Q: The target is the lipase chaperone from Endozoicomonas montiporae: MFSDRLRLFFYCYSQGYGAGSEGAVPKRVQAIRQQPQSSQYNLLAAEFGDDVAERMTRTWDQQALWQQRVQAFVVDKERILADQSLNGVQQAAQIAELRKSRFSSQEQKRFRVFLENPNLIVIK

The starting minibinder is: QKFPKMNEQQLLQMYNDLAFYLGPDPISEEEIEQAKEMLERVAREQGLSDSQIRKLLRNFETLVQ

Co-folded model of the target and the binder:
Amino acid sequence: MFSDRLRLFFYCYSQGYGAGSEGAVPKRVQAIRQQPQSSQYNLLAAEFGDDVAERMTRTWDQQALWQQRVQAFVVDKERILADQSLNGVQQAAQIAELRKSRFSSQEQKRFRVFLENPNLIVIK
Amino acid sequence: QKFPKMNEQQLLQMYNDLAFYLGPDPISEEEIEQAKEMLERVAREQGLSDSQIRKLLRNFETLVQ
Repeated sequence: MFSDRLRLFFYCYSQGYGAGSEGAVPKRVQAIRQQPQSSQYNLLAAEFGDDVAERMTRTWDQQALWQQRVQAFVVDKERILADQSLNGVQQAAQIAELRKSRFSSQEQKRFRVFLENPNLIVIK
Repeated sequence: QKFPKMNEQQLLQMYNDLAFYLGPDPISEEEIEQAKEMLERVAREQGLSDSQIRKLLRNFETLVQ
């Protein structure tokens, strides 16, 4: 049986463009995503109902938190690479330790996907 | 249902959105397979090659683990 939450997800994403709106016109879901966080739930609920509003706002919040964690790691990695007291082997070891201390083993798999596809970080 | 025109990078963004959309709740293997079937269909309708589709689906599998 096809999942109801999957059906709703794909319905929301199919609403992005019609024949006359292709190109520069923002997708409706993505247009709501550009609004202030405090308005997003109500705008989604009005268009798609409370279940979609809850799931999509949770999704966007989790992606924003993930992005903040990735950015914080990049900042600290750059500090390690700029540390003149460390050689390259020491830098690599400290970066590996930093990664392991901030990300679970499963999160490190997800992190690699983002490193290989940096355009995924352009959510906002 | 009709999806907007998307290139490989935009499709990966949609796959990533779906992975986060599913992640807070327990996800059955059946639901993961249903998601992959739909994601594959969307990518194929957008004209992606088999190798591009396999790469996208592999990334989705990694993202939902």

A: All structures and effects on binding here are a model's predictions, presumably reasonable but not measured.

Q: What does Gln10Glu do in the binder's first helix?

A: It is expected to help. Gln10 has no steady partner, whereas glutamate forms a salt bridge with the target's Lys27, which probably explains the gain. This mutant becomes the running best.

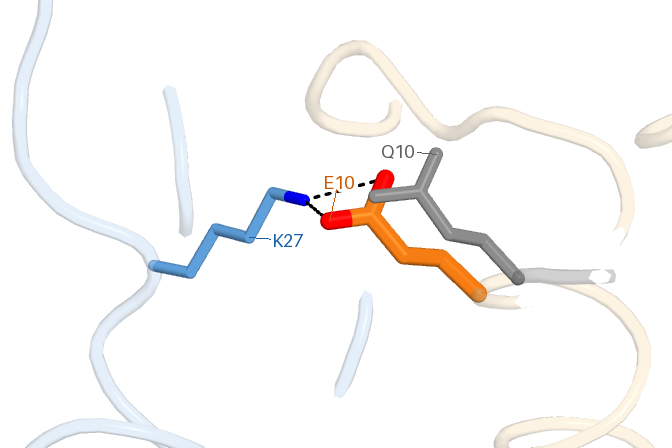
Gln10Glu beside the target's Lys27, with the old side chain gray, the new one orange and target residues blue. Only one of the repeated predictions is pictured each time, with dashes for its possible hydrogen bonds; the text follows the consensus of the predictions, so the two can differ.

Q: What about Tyr21Leu with Asn59Lys?

A: The predicted effect is negative. Tyr21 hydrogen-bonds to the target's Arg5 backbone and lies against Arg5, Phe9, Arg55 and Met56. Leucine, smaller and without a hydroxyl, reaches only Phe9 and Thr59. In the third helix, Lys59 trades contact with the target's Val113 for a hydrogen bond to Asn117. Either substitution could be responsible.

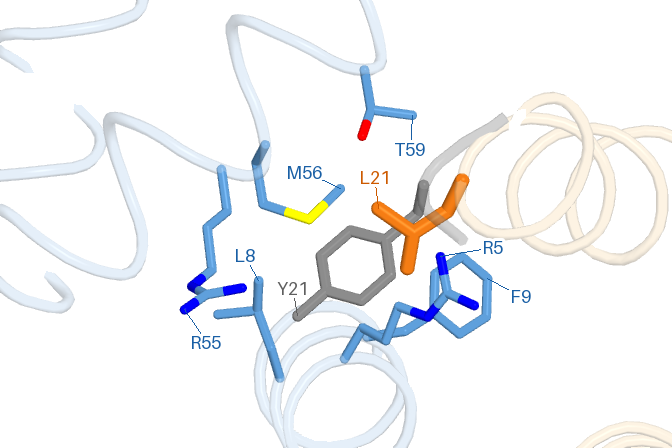
Tyr21Leu with the target's Arg5, Phe9, Arg55, Met56 and Thr59.

Q: And Leu63Ala, in the third helix?

A: It is predicted to weaken binding greatly. The backbone hydrogen bond to the target's Arg110 survives, but alanine loses leucine's contacts with Val113 and Phe114, presumably leaving that hydrophobic patch uncovered.

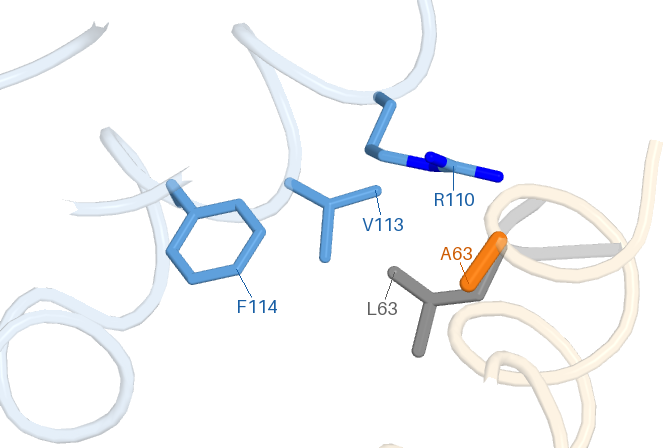
Leu63Ala with the target's Arg110, Val113 and Phe114.

Q: How does Pro4Trp with Leu18Met fare?

A: It is far inferior by the score. In the binder's opening loop, Trp4 keeps the target's Lys27 and exchanges Ser14 for Tyr17. In the first helix, Met18 meets the target's Leu6, Phe9 and Phe10, just as leucine does. These contacts do not explain the drop.

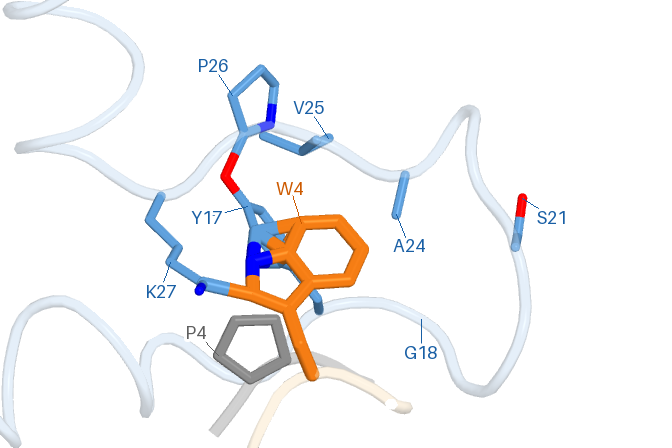
Pro4Trp near the target's Tyr17 and Lys27.

Q: Leu12Phe together with Leu39Lys?

A: This pair is expected to hurt badly. The binder shifts, and position 12, in the first helix, moves from the target's Asn117 and Leu120 to Leu115 and Ile121. Position 39, in the second, leaves the target's Phe10 and hydrogen-bonds to the Val113 backbone. Added bulk or a charge beside an aromatic ring might each dislodge the binder.

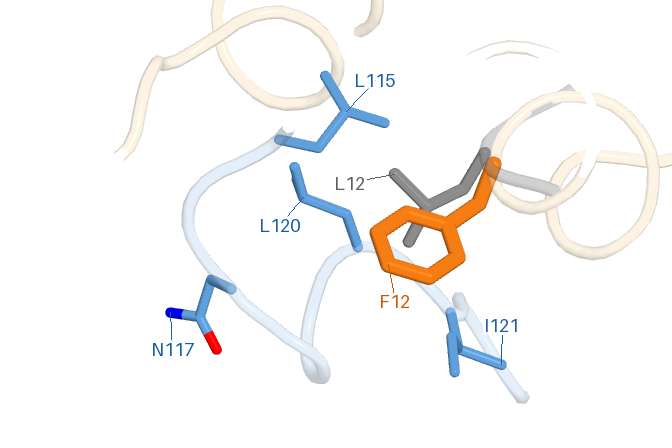
Leu12Phe with the target's Leu115, Asn117, Leu120 and Ile121, the old binder laid onto the new pose.

Q: What happens with Leu63Phe and Gln65Asn?

A: The predicted effect is strongly negative. Phe63 retains the target's Arg110 and Val113 but loses Phe114, while the binder's terminal residue only grazes Gln106 in either form. Alanine also loses Phe114, so leucine's shape may matter, though this mutant does not isolate it.

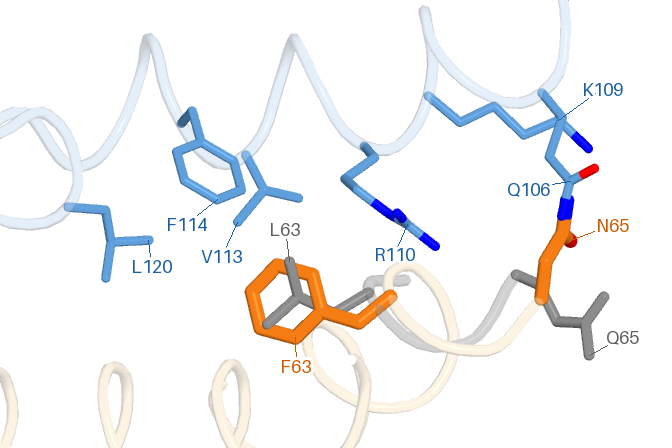
Leu63Phe and Gln65Asn with the target's Gln106, Arg110, Val113 and Phe114.

Q: And Leu18Phe?

A: Binding is predicted to weaken sharply. The ring still meets the target's Leu6, Phe9 and Phe10, but other contacts disappear, including binder Met14 with Phe10 and binder Leu22 with Leu6. Its bulk may push these neighbours away.

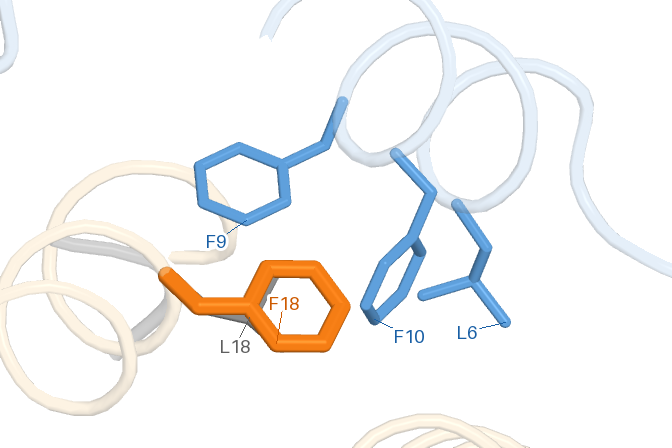
Leu18Phe with the target's Leu6, Phe9 and Phe10.

Q: What does Leu12Ile do?

A: It is inferior by the score. Isoleucine keeps the target's Leu120 but loses Asn117. It branches closer to the backbone than leucine, which may limit its reach.

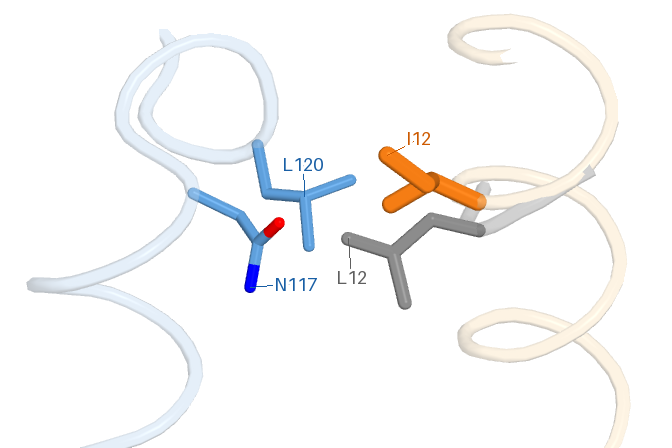
Leu12Ile with the target's Asn117 and Leu120.

Q: How about Leu18Arg?

A: It is expected to hurt severely. The model cannot place this mutant reliably, so its contacts are unknown. A charge is probably unwelcome where leucine sits against the target's hydrophobic Leu6, Phe9 and Phe10.

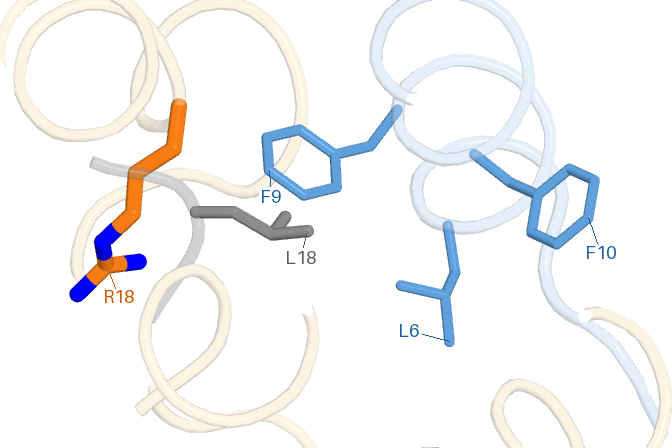
Leu18Arg with the target's Leu6, Phe9 and Phe10.

Q: And Leu22Tyr, in the first helix?

A: The predicted effect is large and negative. Tyrosine still touches the target's Arg5, but the backbone hydrogen bond to it and the contact with Leu6 both vanish. The ring may be too large here.

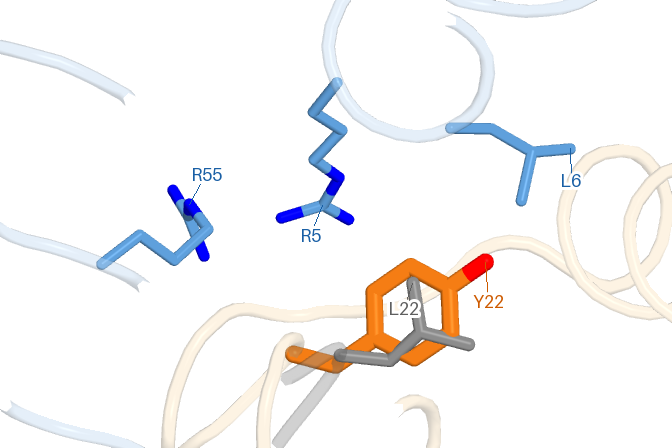
Leu22Tyr with the target's Arg5, Leu6 and Arg55.

Q: What about Leu12Phe alone?

A: By the score, it is far inferior. Phenylalanine keeps the target's Leu120 but swaps Asn117 for Val113, and binder Leu63 loses the target's Phe114. With the isoleucine result, this suggests the site needs leucine's shape as well as its hydrophobicity.

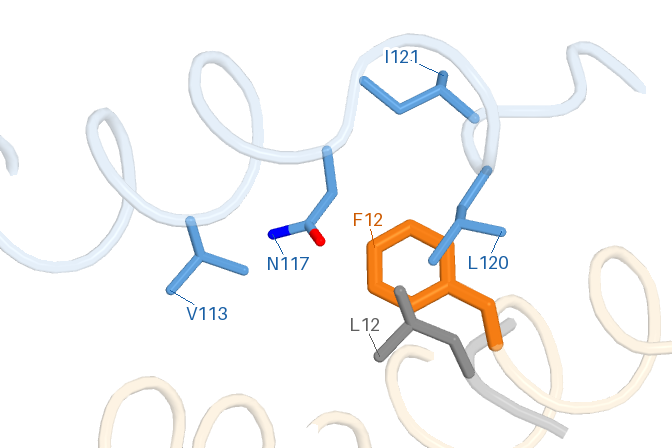
Leu12Phe with the target's Val113, Asn117, Leu120 and Ile121.

Q: What does Pro24Gln do at the end of the first helix?

A: It is predicted to strengthen binding. Proline has no lasting contact in the running best. Glutamine lies along the target's Arg58 and hydrogen-bonds to Thr59 and the Arg55 backbone, so its amide seems to suit this polar surface. It joins Glu10 in the running best.

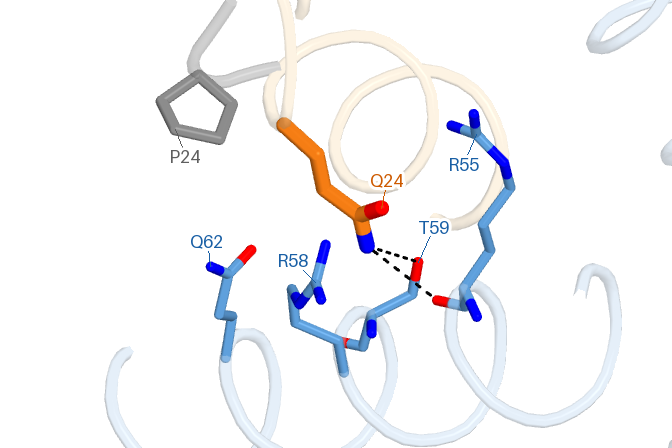
Pro24Gln with the target's Arg55, Arg58 and Thr59.

Q: And Asp25Glu with Gln34Thr?

A: The predicted effect is positive. In the loop, Glu25 preserves aspartate's salt bridges to the target's Arg5 and Arg55. In the second helix, Thr34 gives up hydrogen bonds to the target's Met1 and Ser3 backbone, keeps Phe2 and adds Leu6. Binder Asn16 and Gln24 also gain hydrogen bonds to the target's Gln63 and Arg58, respectively. Longer reach or better hydrophobic contact could contribute, but neither substitution is isolated. Both enter the running best.

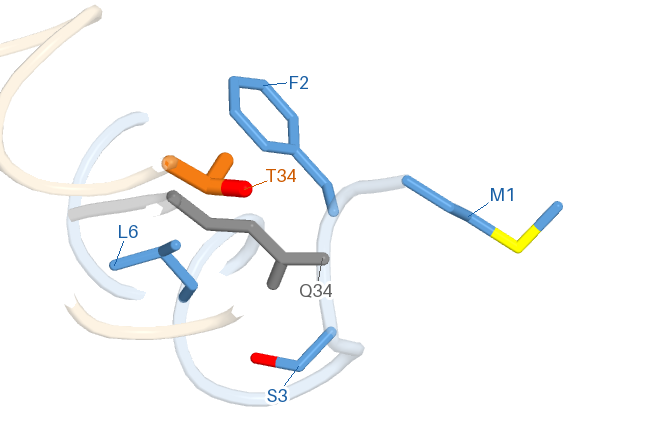
Gln34Thr with the target's Met1, Phe2, Ser3 and Leu6.

Q: How does Phe3Leu fare in the opening loop?

A: It is expected to hurt. Leucine holds the target's Tyr13 and Ser14 but loses Phe10, suggesting that the larger ring spans this aromatic surface better.

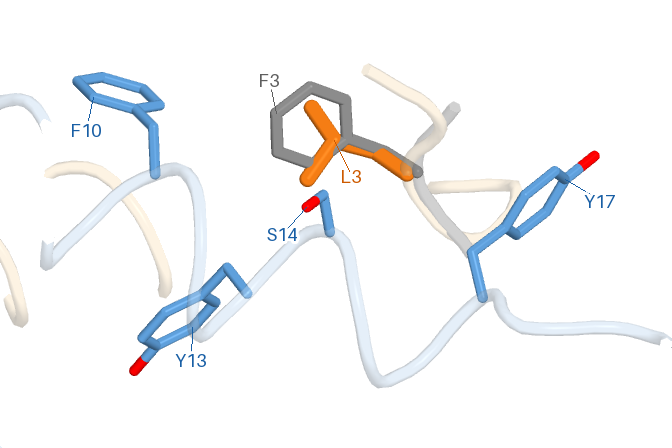
Phe3Leu with the target's Phe10, Tyr13 and Ser14.

Q: Gln13Glu with Leu18Val?

A: This mutant is far inferior by the score. In the first helix, Glu13 turns glancing contacts into a hydrogen bond to the target's Asn119 and firmer contact with Leu120. Val18, however, keeps only the target's Phe9, losing Leu6 and Phe10. Given the other mutants at position 18, valine's poor fit is the likelier cause, though unproven.

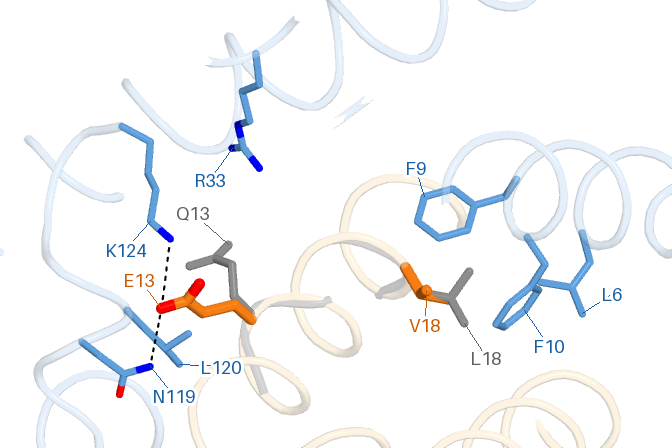
Gln13Glu and Leu18Val with the target's Leu6, Phe9, Phe10, Asn119 and Leu120.

Q: What about Met6Lys, in the opening loop?

A: It is predicted to weaken binding substantially. Methionine only brushes the target's Gln30, and lysine has no steady partner. Binder Asn16 loses its hydrogen bond to the target's Gln63, but the contacts leave so large a drop unexplained.

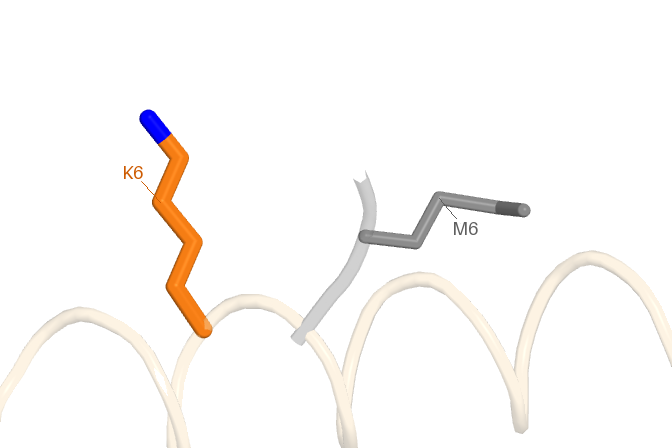
Met6Lys with the old binder laid onto the new pose and no target residue close enough to draw.

Q: And Leu63Ala on the present running best?

A: Again it is expected to hurt greatly. Alanine keeps the backbone bond to the target's Arg110 and loses Val113 and Phe114. The same result in both backgrounds suggests that leucine's side chain is an anchor.

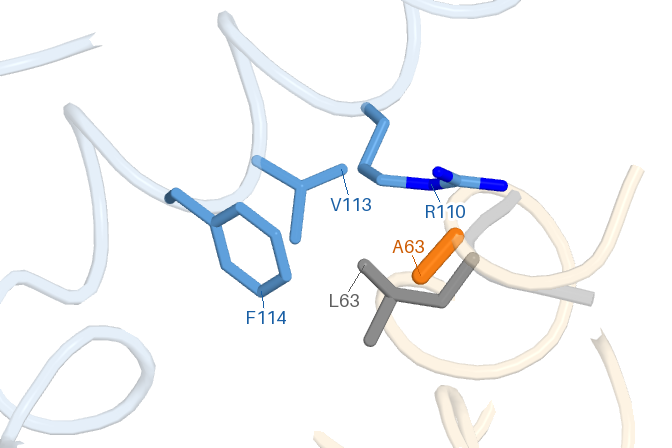
Leu63Ala beside the target's Arg110, Val113 and Phe114.

Q: Which design is best overall?

A: The one carrying Gln10Glu, Pro24Gln, Asp25Glu and Gln34Thr. It is far superior to the start by the score, and its interface is confidently predicted, although Glu10's salt bridge is no longer among the steady contacts.

Its sequence is: QKFPKMNEQELLQMYNDLAFYLGQEPISEEEIETAKEMLERVAREQGLSDSQIRKLLRNFETLVQ

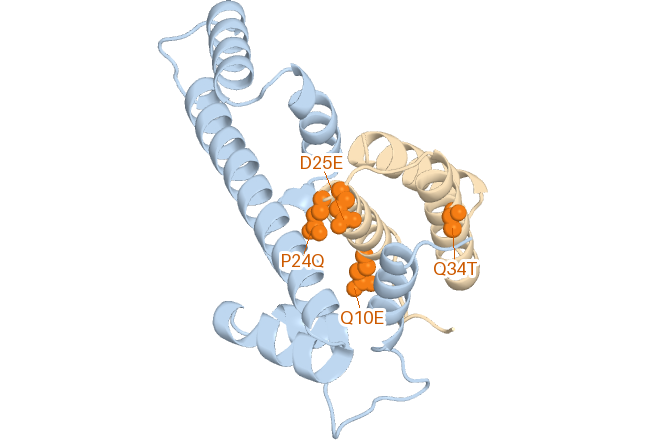
The final complex, with the target pale blue, the binder pale orange and side chains that differ from the start as orange spheres.

Q: What does this target want from a binder?

A: The predictions favor closely fitted hydrophobic side chains at two patches. Around the target's Leu6, Phe9, Phe10 and Tyr13, that means binder Leu18, Leu22 and Phe3, with Tyr21 alongside. Around the target's Val113, Phe114 and Leu120, it means binder Leu12 and Leu63.

At the polar edges, they favor an amide at binder position 24, an acid at 25 facing the target's Arg5 and Arg55, and glutamate at 10 near Lys27. Binder Asp17 and Phe20 also contact the target at both the start and the end, but are untested.

The predictions disfavor resizing or rebranching those leucines, putting a charge at binder position 18, and replacing binder Met6 with lysine, despite how little it touches the target.